Designing a minibinder against a Paenibacillus MarR family regulator

A histidine, able both to stack against rings and to form hydrogen bonds, sits at the heart of this site on a MarR family winged helix-turn-helix transcriptional regulator from Paenibacillus. The binder is a helical minibinder of 82 residues. Every structure and every judgement of binding here comes from computation, with nothing measured in the laboratory.

Target sequence: MSTDHKPDMPQINRALIEQIRENSARAVLFHQAIADEYGLNATDHKCLMFLSQGEGEGVTAGQLAELTGLTTGAVTSIIDRLEKAGFARREKDPNDRRKVIVRAIPEQVARIGERFRSIQDNTLKLLSRYSEQELQVILDFLQASNQMSMDEIERIHGKD

Starting binder: MSMTREERREYIATLERIQRRLDRLIDELKRELREAEEAYRRTGDPRYARRIAALKAALKAAEYAFIYWSWIYFAELEELRR

Backbone model:
């Protein structure tokens, strides 16, 4: 027994910290790969979300600019990218042929959901290896970790 | 096992709230980055260079998180409309 050693962090804690770092790094790479797949950035996805809301009625470019707080020119570029990627199209309003409506293409948006569901199926298989009690502990930890990360982002933002 | 339609609508509303919060954070990080870049150009103070690097990393992480949550949103929306 040595009194000149500082207490070491338990081995399991070191392993968890290392895996948290590894998981965070891999999540960035995974999210980047998802973002790269269609050539769409976060603002493009924001616009697609608005186009997909409601019954898929679509909106004008002016309405989208108002919803997002972006300029009409920026919105037009986003619409061009979404059309090129196959997620949206411009259509004439059946009630007013001079009015151009931008609509999400439902089957293409659904493919994003199906890809995500496939990823979830693999995750569910992994989760099935654990008991309900073990899963509850993992859930509690992940929720606390997510809140800690959000608090840190907000602290950075709150600087004057 | 599966959510009711009402539970799914509530979850979609939660996802939309998360996306709005991430969107505001992204806009604010972009604003802070522009300010730090301008300050660095004017002063050359290396503290601004470190701040710029940190803001770029935070912005990238927030933007990627936003895109990932939009995939979840589209998945839940598809399921609601089946």
């Amino acid at each position: 027994m040595s009194t000149d050693h500082k207490p070491d962090m338990p081995q399991i804690n070191r392993a968890l910290i290392e895996q948290i770092r590894e998981n965070s790094a891999r999540a960035v790479l995974f999210h980047q790969a998802i973002a790269d797949e269609y050539g769409l950035n976060a603002t493009d996805h924001k616009c697609l979300m608005f186009l997909s809301q409601g019954e898929g009625e679509g909106v004008t470019a002016g309405q989208l600019a108002e919803l997002t707080g972006l300029t009409t020119g920026a919105v037009t570029s986003i619409i061009d990218r979404l059309e090129k990627a196959g997620f949206a199209r411009r259509e004439k309003d059946p009630n007013d042929r001079r009015k151009v409506i931008v609509r999400a293409i439902p089957e293409q948006v659904a493919r994003i959901g199906e890809r995500f569901r496939s990823i979830q199926d693999n995750t569910l298989k992994l989760l099935s290896r654990y008991s309900e009690q073990e899963l509850q502990v993992i859930l509690d930890f992940l929720q606390a970790s997510n809140q800690m990360s959000m608090d840190e982002i907000e602290r950075i933002h709150g600087k004057d | 096992m599966s959510m009711t339609r009402e539970e799914r609508r509530e979850y979609i509303a939660t996802l939309e709230r998360i996306q709005r919060r991430l969107d505001r954070l992204i806009d604010e990080l972009k604003r802070e980055l522009r300010e730090a870049e301008e300050a660095y150009r004017r002063t050359g103070d290396p503290r601004y260079a470190r701040r710029i690097a940190a803001l770029k990393a935070a912005l990238k992480a927030a933007e990627y998180a936003f895109i990932y949550w939009s995939w979840i949103y589209f998945a839940e929306l598809e399921e609601l409309r089946r």

The histidine is the target's His45. The binder's second helix lies across it, reaching from the target's His31 to its Phe116 and Arg117, while the first helix touches the target's Lys46 and Met49. Each step makes replacements in the current lead, initially the starting binder, and is compared with it.

The first step, A75V, improves the modelled interface. Like the alanine, the binder's Val75 rests on target Gly113 and Phe116, and the binder's Trp71 gains a hydrogen bond to His45. Glycine has no side chain, so the larger valine probably fills spare room above it. This variant becomes the current lead.

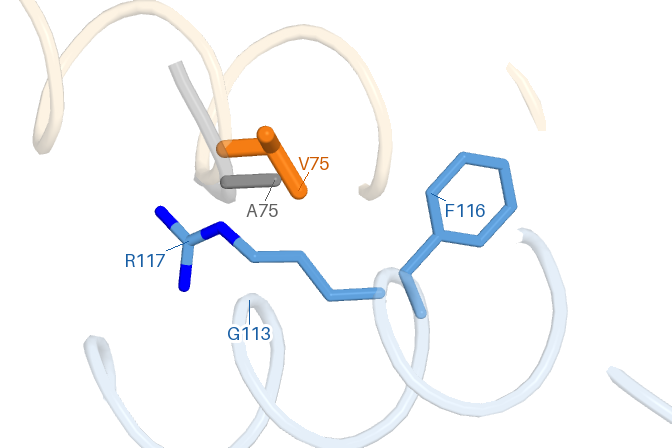
A75V beside target Gly113, Phe116 and Arg117, with the old side chain gray, the new one orange and target residues blue. Dashes in these pictures mark polar contacts in a single prediction; the text follows the consensus of the predictions, so the two can differ.

E63A with E78A is expected to hurt. The binder's Glu63 lay against target Ala42, which alanine hardly reaches. At binder position 78, alanine still meets target Ala110 but gives up a salt bridge to Arg117. Either loss could outweigh the relief of removing a negative charge near the target's Glu114.

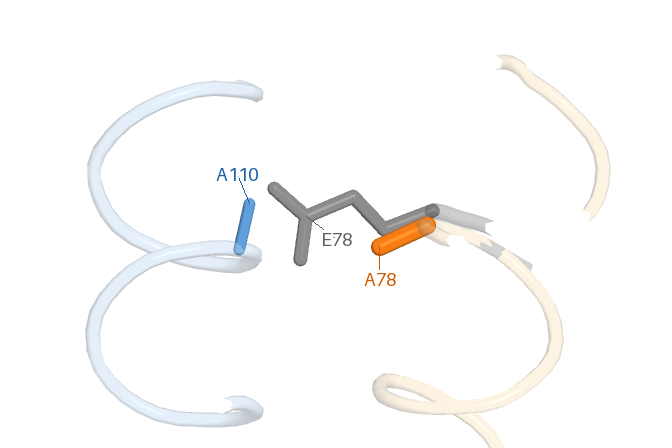
E78A by target Ala110, with the old binder laid onto the new pose.

With Y73F, F74D, L77F and R81A, the modelled interface deteriorates sharply, and no reliable binding arrangement emerges. The binder's Phe74 had covered target Leu48, Met49, Val109 and Ile112, a greasy patch where a charged aspartate would be costly to bury. Alanine also cannot replace the hydrogen bonds from the binder's Arg81 to the backbone of target Ser52 and Gly54. The four changes cannot be separated.

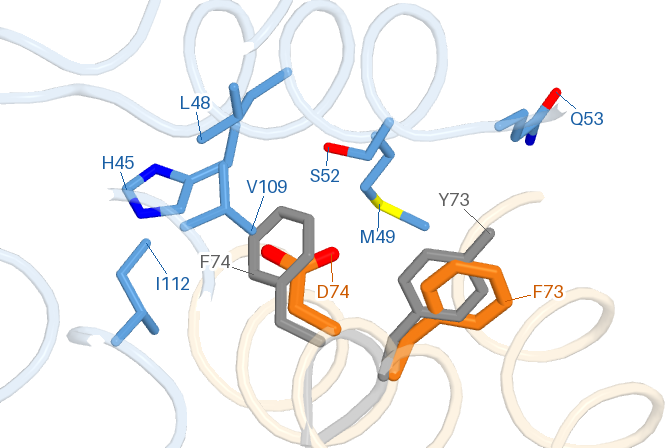
F74D and Y73F laid onto the earlier pose, near target Leu48, Met49, Val109 and Ile112.

Pairing E16L with R81E makes the modelled interface deteriorate. Binder position 16 only grazes the target with either side chain. At 81, the backbone hydrogen bonds disappear and the new glutamate sits near the target's Glu55, so repulsion is a plausible cause.

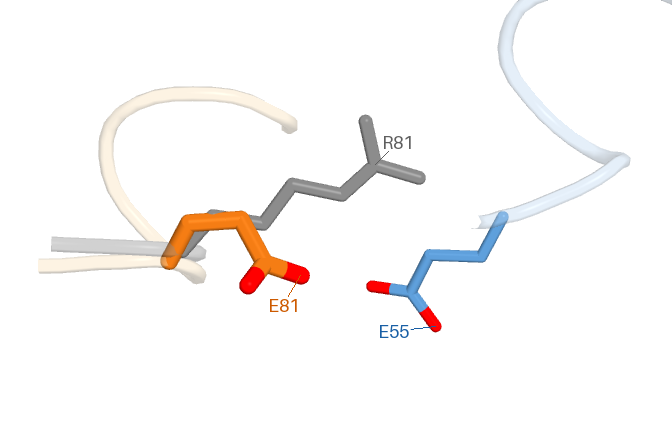
R81E near target Glu55, with the old binder laid onto the new pose.

The next step combines E16Q, Y64L, Y73M and E78I, and is expected to hurt badly. The binder's Tyr64 spanned target His31, Gln32 and Ala35; leucine trades Ala35 for Val28. The binder's Ile78 cannot keep the salt bridge to target Arg117, while its Met73 still meets Met49 and its Gln16 stays peripheral. The lost ring and lost charge are both suspects.

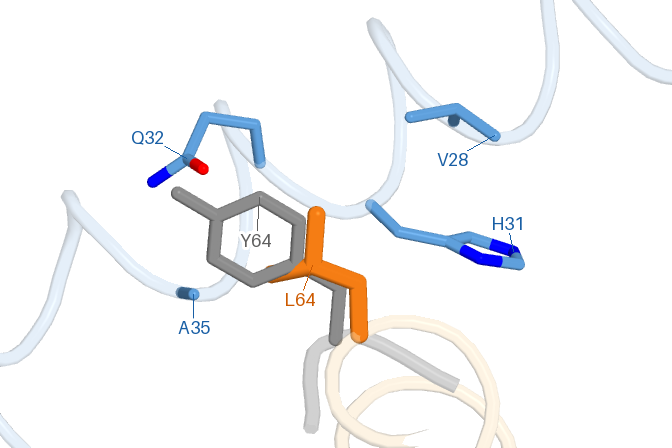
Y64L among target Val28, His31, Gln32 and Ala35.

D23F, F74I, L77Q and E78W together bring a steep deterioration in the modelled interface. Phenylalanine at binder position 23 touches target Lys46 but lacks the aspartate's salt bridge to it. The binder's Ile74 no longer reaches target Val109 or Ile112, its Gln77 moves from Ser52 to Qln53's side of the neighbouring loop, and its Trp78 finds no lasting partner. The added bulk apparently buys little.

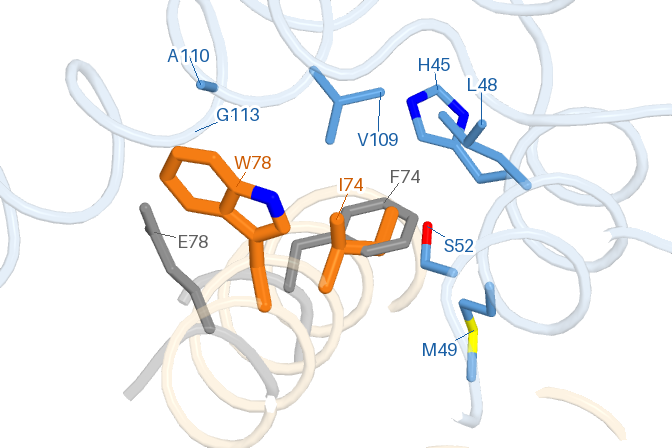
F74I and E78W with target Leu48, Met49, Ser52, Val109 and Ala110.

On its own, Y73W is expected to hurt. The tryptophan keeps the tyrosine's contact with target Met49 and extends to Ser52 and Gln53. However, the binder's Ser70 stops resting on His45, and its Glu78 loses the bridge to target Arg117. In this setting, the larger ring may unsettle its neighbours.

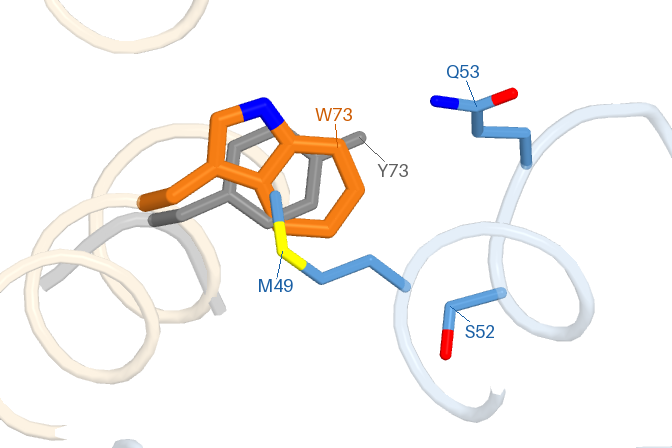
Y73W against target Met49, Ser52 and Gln53.

Under F66L, I67S, Y68F and S70A, the modelled interface deteriorates drastically, leaving no trustworthy placement of the binder. Its Phe66, Ile67 and Ser70 had all surrounded target His45, with Phe66 also covering Ala42, Lys46 and Met49, while its Tyr68 lay on His31 and Phe116. Shrinking so many central side chains probably removes too much packing.

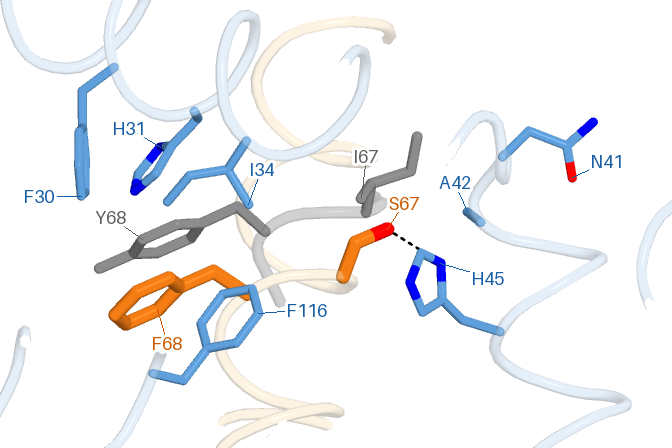
I67S and Y68F with target His31, Ile34, Ala42, His45 and Phe116.

A step made of E28K, Y68F, F74Q and E78Y improves the modelled interface. The binder's Gln74 gives up much of the phenylalanine's hydrophobic contact, but keeps target Val109 and hydrogen bonds to Ser52. Its Tyr78 spreads over target Pro106, Glu107 and Ala110 in place of the salt bridge. Its Phe68 turns from target Phe30, His31 and Ile34 toward Ile119, keeping Phe116, and its Lys28 just brushes Met150. The new hydrogen bond and broad ring contact are plausible gains, though neither is isolated. All four replacements enter the current lead.

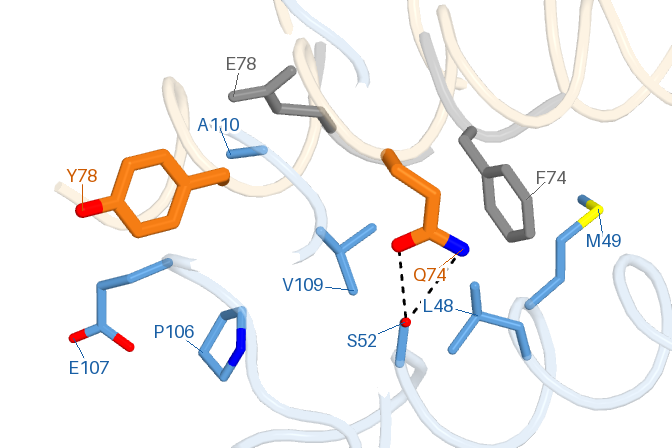
F74Q and E78Y with target Ser52, Pro106, Glu107, Val109 and Ala110.

The single replacement D23Q is expected to hurt greatly. The binder's Asp23 formed a salt bridge with target Lys46, whereas neutral glutamine makes no stable contact. The binder shifts, and its Gln19 leaves target Met49. The charge pair seems to hold the first helix in place.

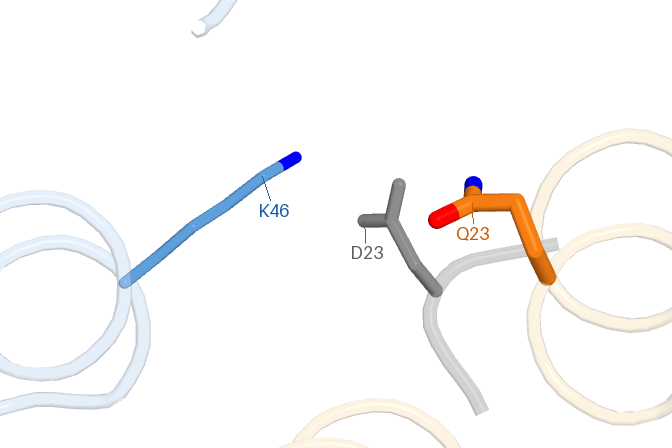
D23Q beside target Lys46.

After A65Y, Q74R, V75I and E76R, the modelled interface deteriorates severely. The binder's Tyr65 finds target His31, but its Arg74 loses the hydrogen bond to Ser52 and its Ile75 loses Ala110. Its Arg76 pairs with target Asp121 while approaching the like-charged Arg117. The whole binder moves, perhaps because these larger side chains crowd the surface.

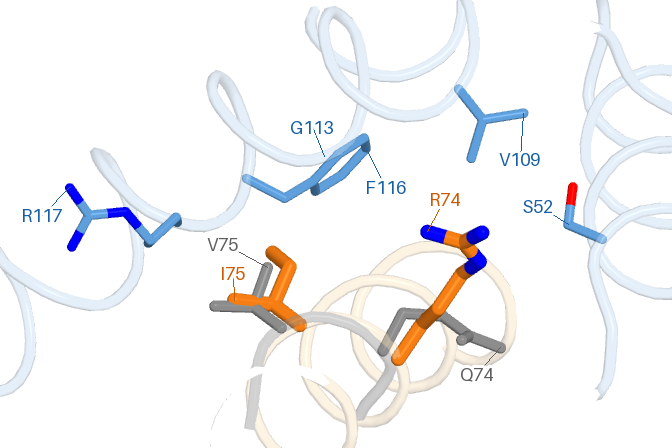
V75I and Q74R near target Ser52, Val109, Gly113 and Arg117, with the old binder laid onto the new pose.

D23R, too, is expected to do great harm. It puts a positive charge beside target Lys46, where the salt bridge had been, and again the binder shifts and its Gln19 leaves Met49. Since glutamine also fares badly, the lost attraction may matter as much as the new repulsion.

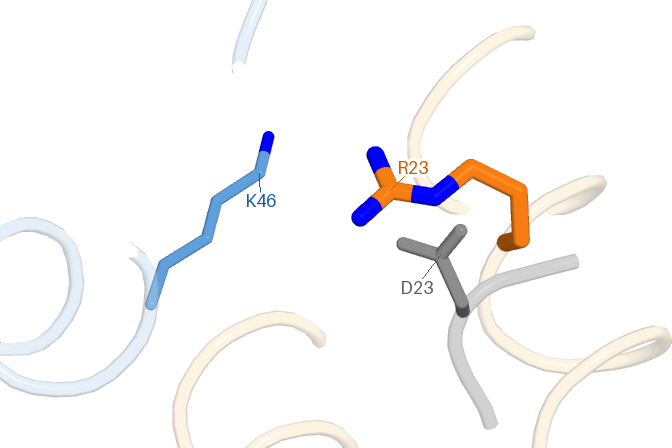
D23R beside target Lys46.

For D23S with F68N, the modelled interface deteriorates. The binder's Ser23 hydrogen bonds to target Lys46, which may explain why the decline is milder than with glutamine or arginine. Its Asn68 only skims target His31, Ile34 and Phe116, in place of firm contact with Phe116 and Ile119.

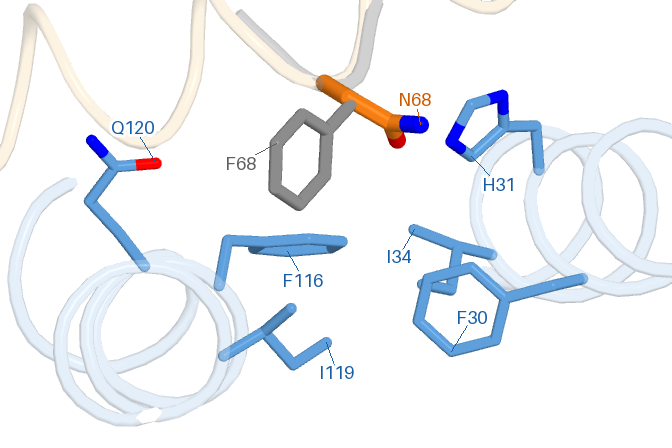
F68N near target His31, Ile34, Phe116 and Ile119.

Combining I67D, W71M, Y78E and R81H is expected to hurt heavily, and the binder finds no dependable position. Its Ile67 had rested on target Asn41, Ala42 and His45, and its Trp71 filled a pocket lined by His45, Phe87, Val109, Ile112, Gly113 and Phe116. A buried charge and an underfilled pocket are likely problems, alongside changes to the binder's Tyr78 and Arg81 contacts.

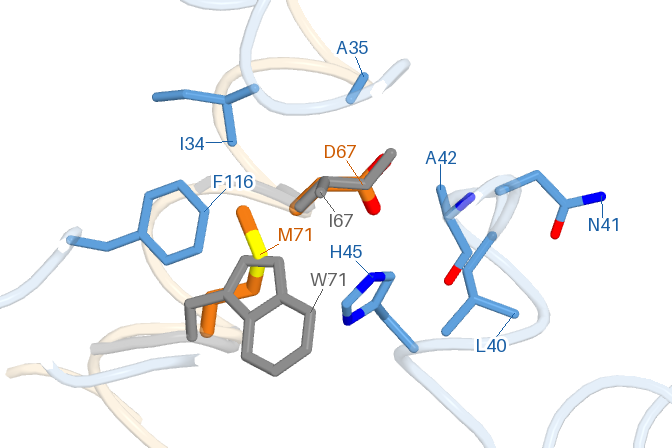
W71M and I67D laid onto the earlier pose, near target Asn41, Ala42, His45 and Phe116.

W71N and Q74V cause a large deterioration in the modelled interface. The binder's Asn71 hydrogen bonds to target His45 and still meets Ile112 and Phe116, but no longer reaches Phe87, Val109 or Gly113. Its Val74 touches target Ser52 without the hydrogen bond, and its Phe66 slips off His45 and Met49. A small polar group seems a poor substitute for the tryptophan, although the valine may share the blame.

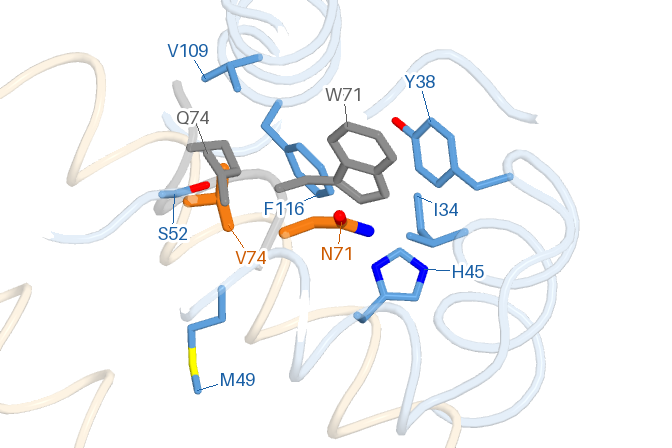
W71N and Q74V with target His45, Ser52, Val109 and Phe116.

F68Q leaves the modelled interface essentially level. The glutamine exchanges target Phe116 and Ile119 for Ile34, and the binder's Tyr11 gains a hydrogen bond to target Gln120. A ring therefore appears optional here. The current lead keeps its phenylalanine.

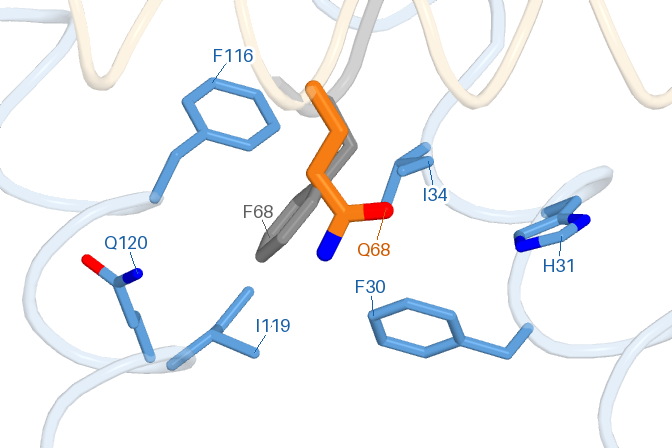
F68Q near target Ile34, Phe116, Ile119 and Gln120.

With Q19L and Y73W, the modelled interface improves, and both join the current lead. The binder's Leu19 lies on target Met49 as the glutamine did, but offers a nonpolar surface better suited to methionine. Its Trp73 again adds target Ser52 and Gln53, and its Ser70 regains Met49. Y73W alone was unfavourable earlier, so the difference may come from the leucine or from the replacements adopted since, which include removing Glu78 and the salt bridge that tryptophan had disrupted.

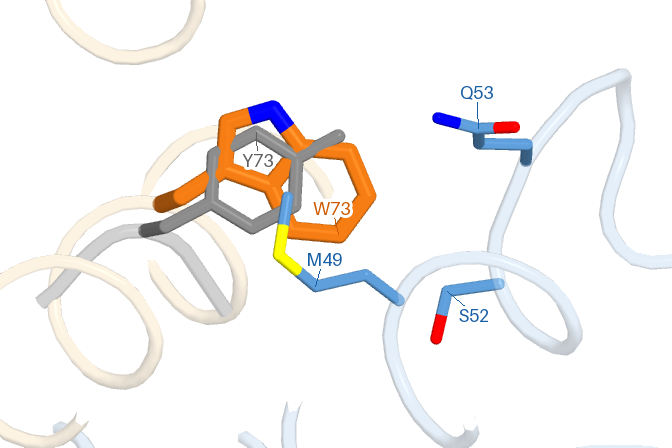
Y73W with target Met49, Ser52 and Gln53.

E32Y, F68I, S70W and W71F are together expected to hurt considerably. The binder's Trp70 reaches widely, from target His45 to Val109, but forfeits the serine's hydrogen bond to His45, and its Phe71 loses that histidine too. Its Ile68 keeps target Phe116, and its Tyr32 finds Ile153 and His157. The binder shifts, separating its Leu19 from Met49 and its Asp23 from Lys46. Bulk at position 70 may be wedging it out of place.

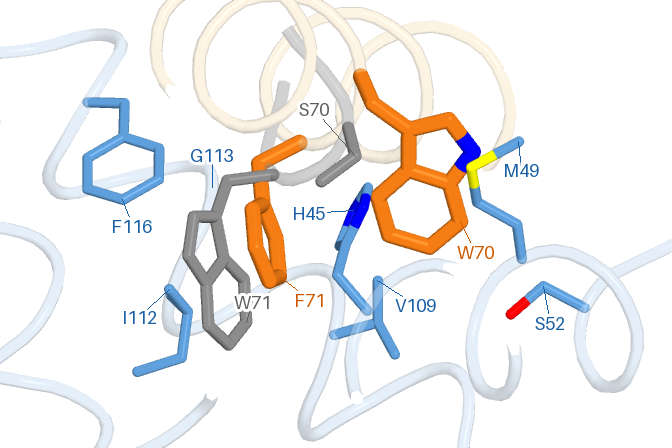
W71F and S70W with target His45, Met49, Val109, Ile112 and Phe116.

The best design overall carries Q19L, E28K, Y68F, Y73W, F74Q, A75V and E78Y. Its modelled interface is confidently placed and greatly improved over the start.

Final binder: MSMTREERREYIATLERILRRLDRLIDKLKRELREAEEAYRRTGDPRYARRIAALKAALKAAEYAFIFWSWIWQVELYELRR

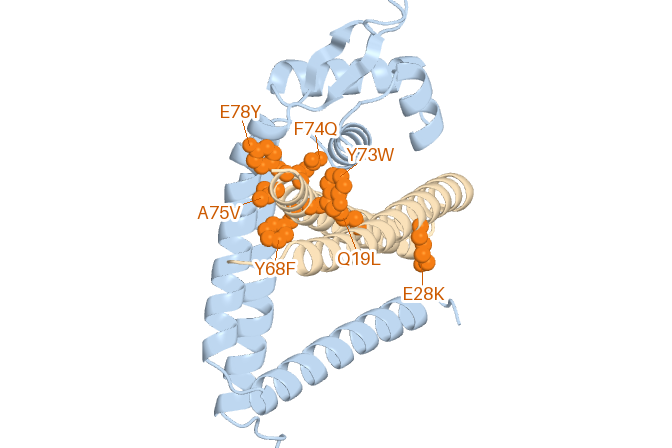
The final complex, with the target pale blue, the binder pale orange and side chains that differ from the start as orange spheres.

The predictions favor a binder that pairs Asp23 with target Lys46 and sets Val75 over target Gly113, the two choices best supported by single replacements. Evidence from combined changes favors Phe66, Ile67 and a small, hydrogen-bonding Ser70 around target His45, with Trp71 filling the adjacent pocket. It also favors the binder's Leu19 and Trp73 together on target Met49, Gln74 bonding to Ser52, Tyr78 over Pro106 and Ala110, and Arg81 reaching the backbone of Ser52 and Gly54. Binder position 68 tolerates either phenylalanine or glutamine. The predictions argue against neutral or positive residues at 23, acids at 67, 74 or 81, a smaller side chain at 71, and bulk that adds contacts while displacing the binder.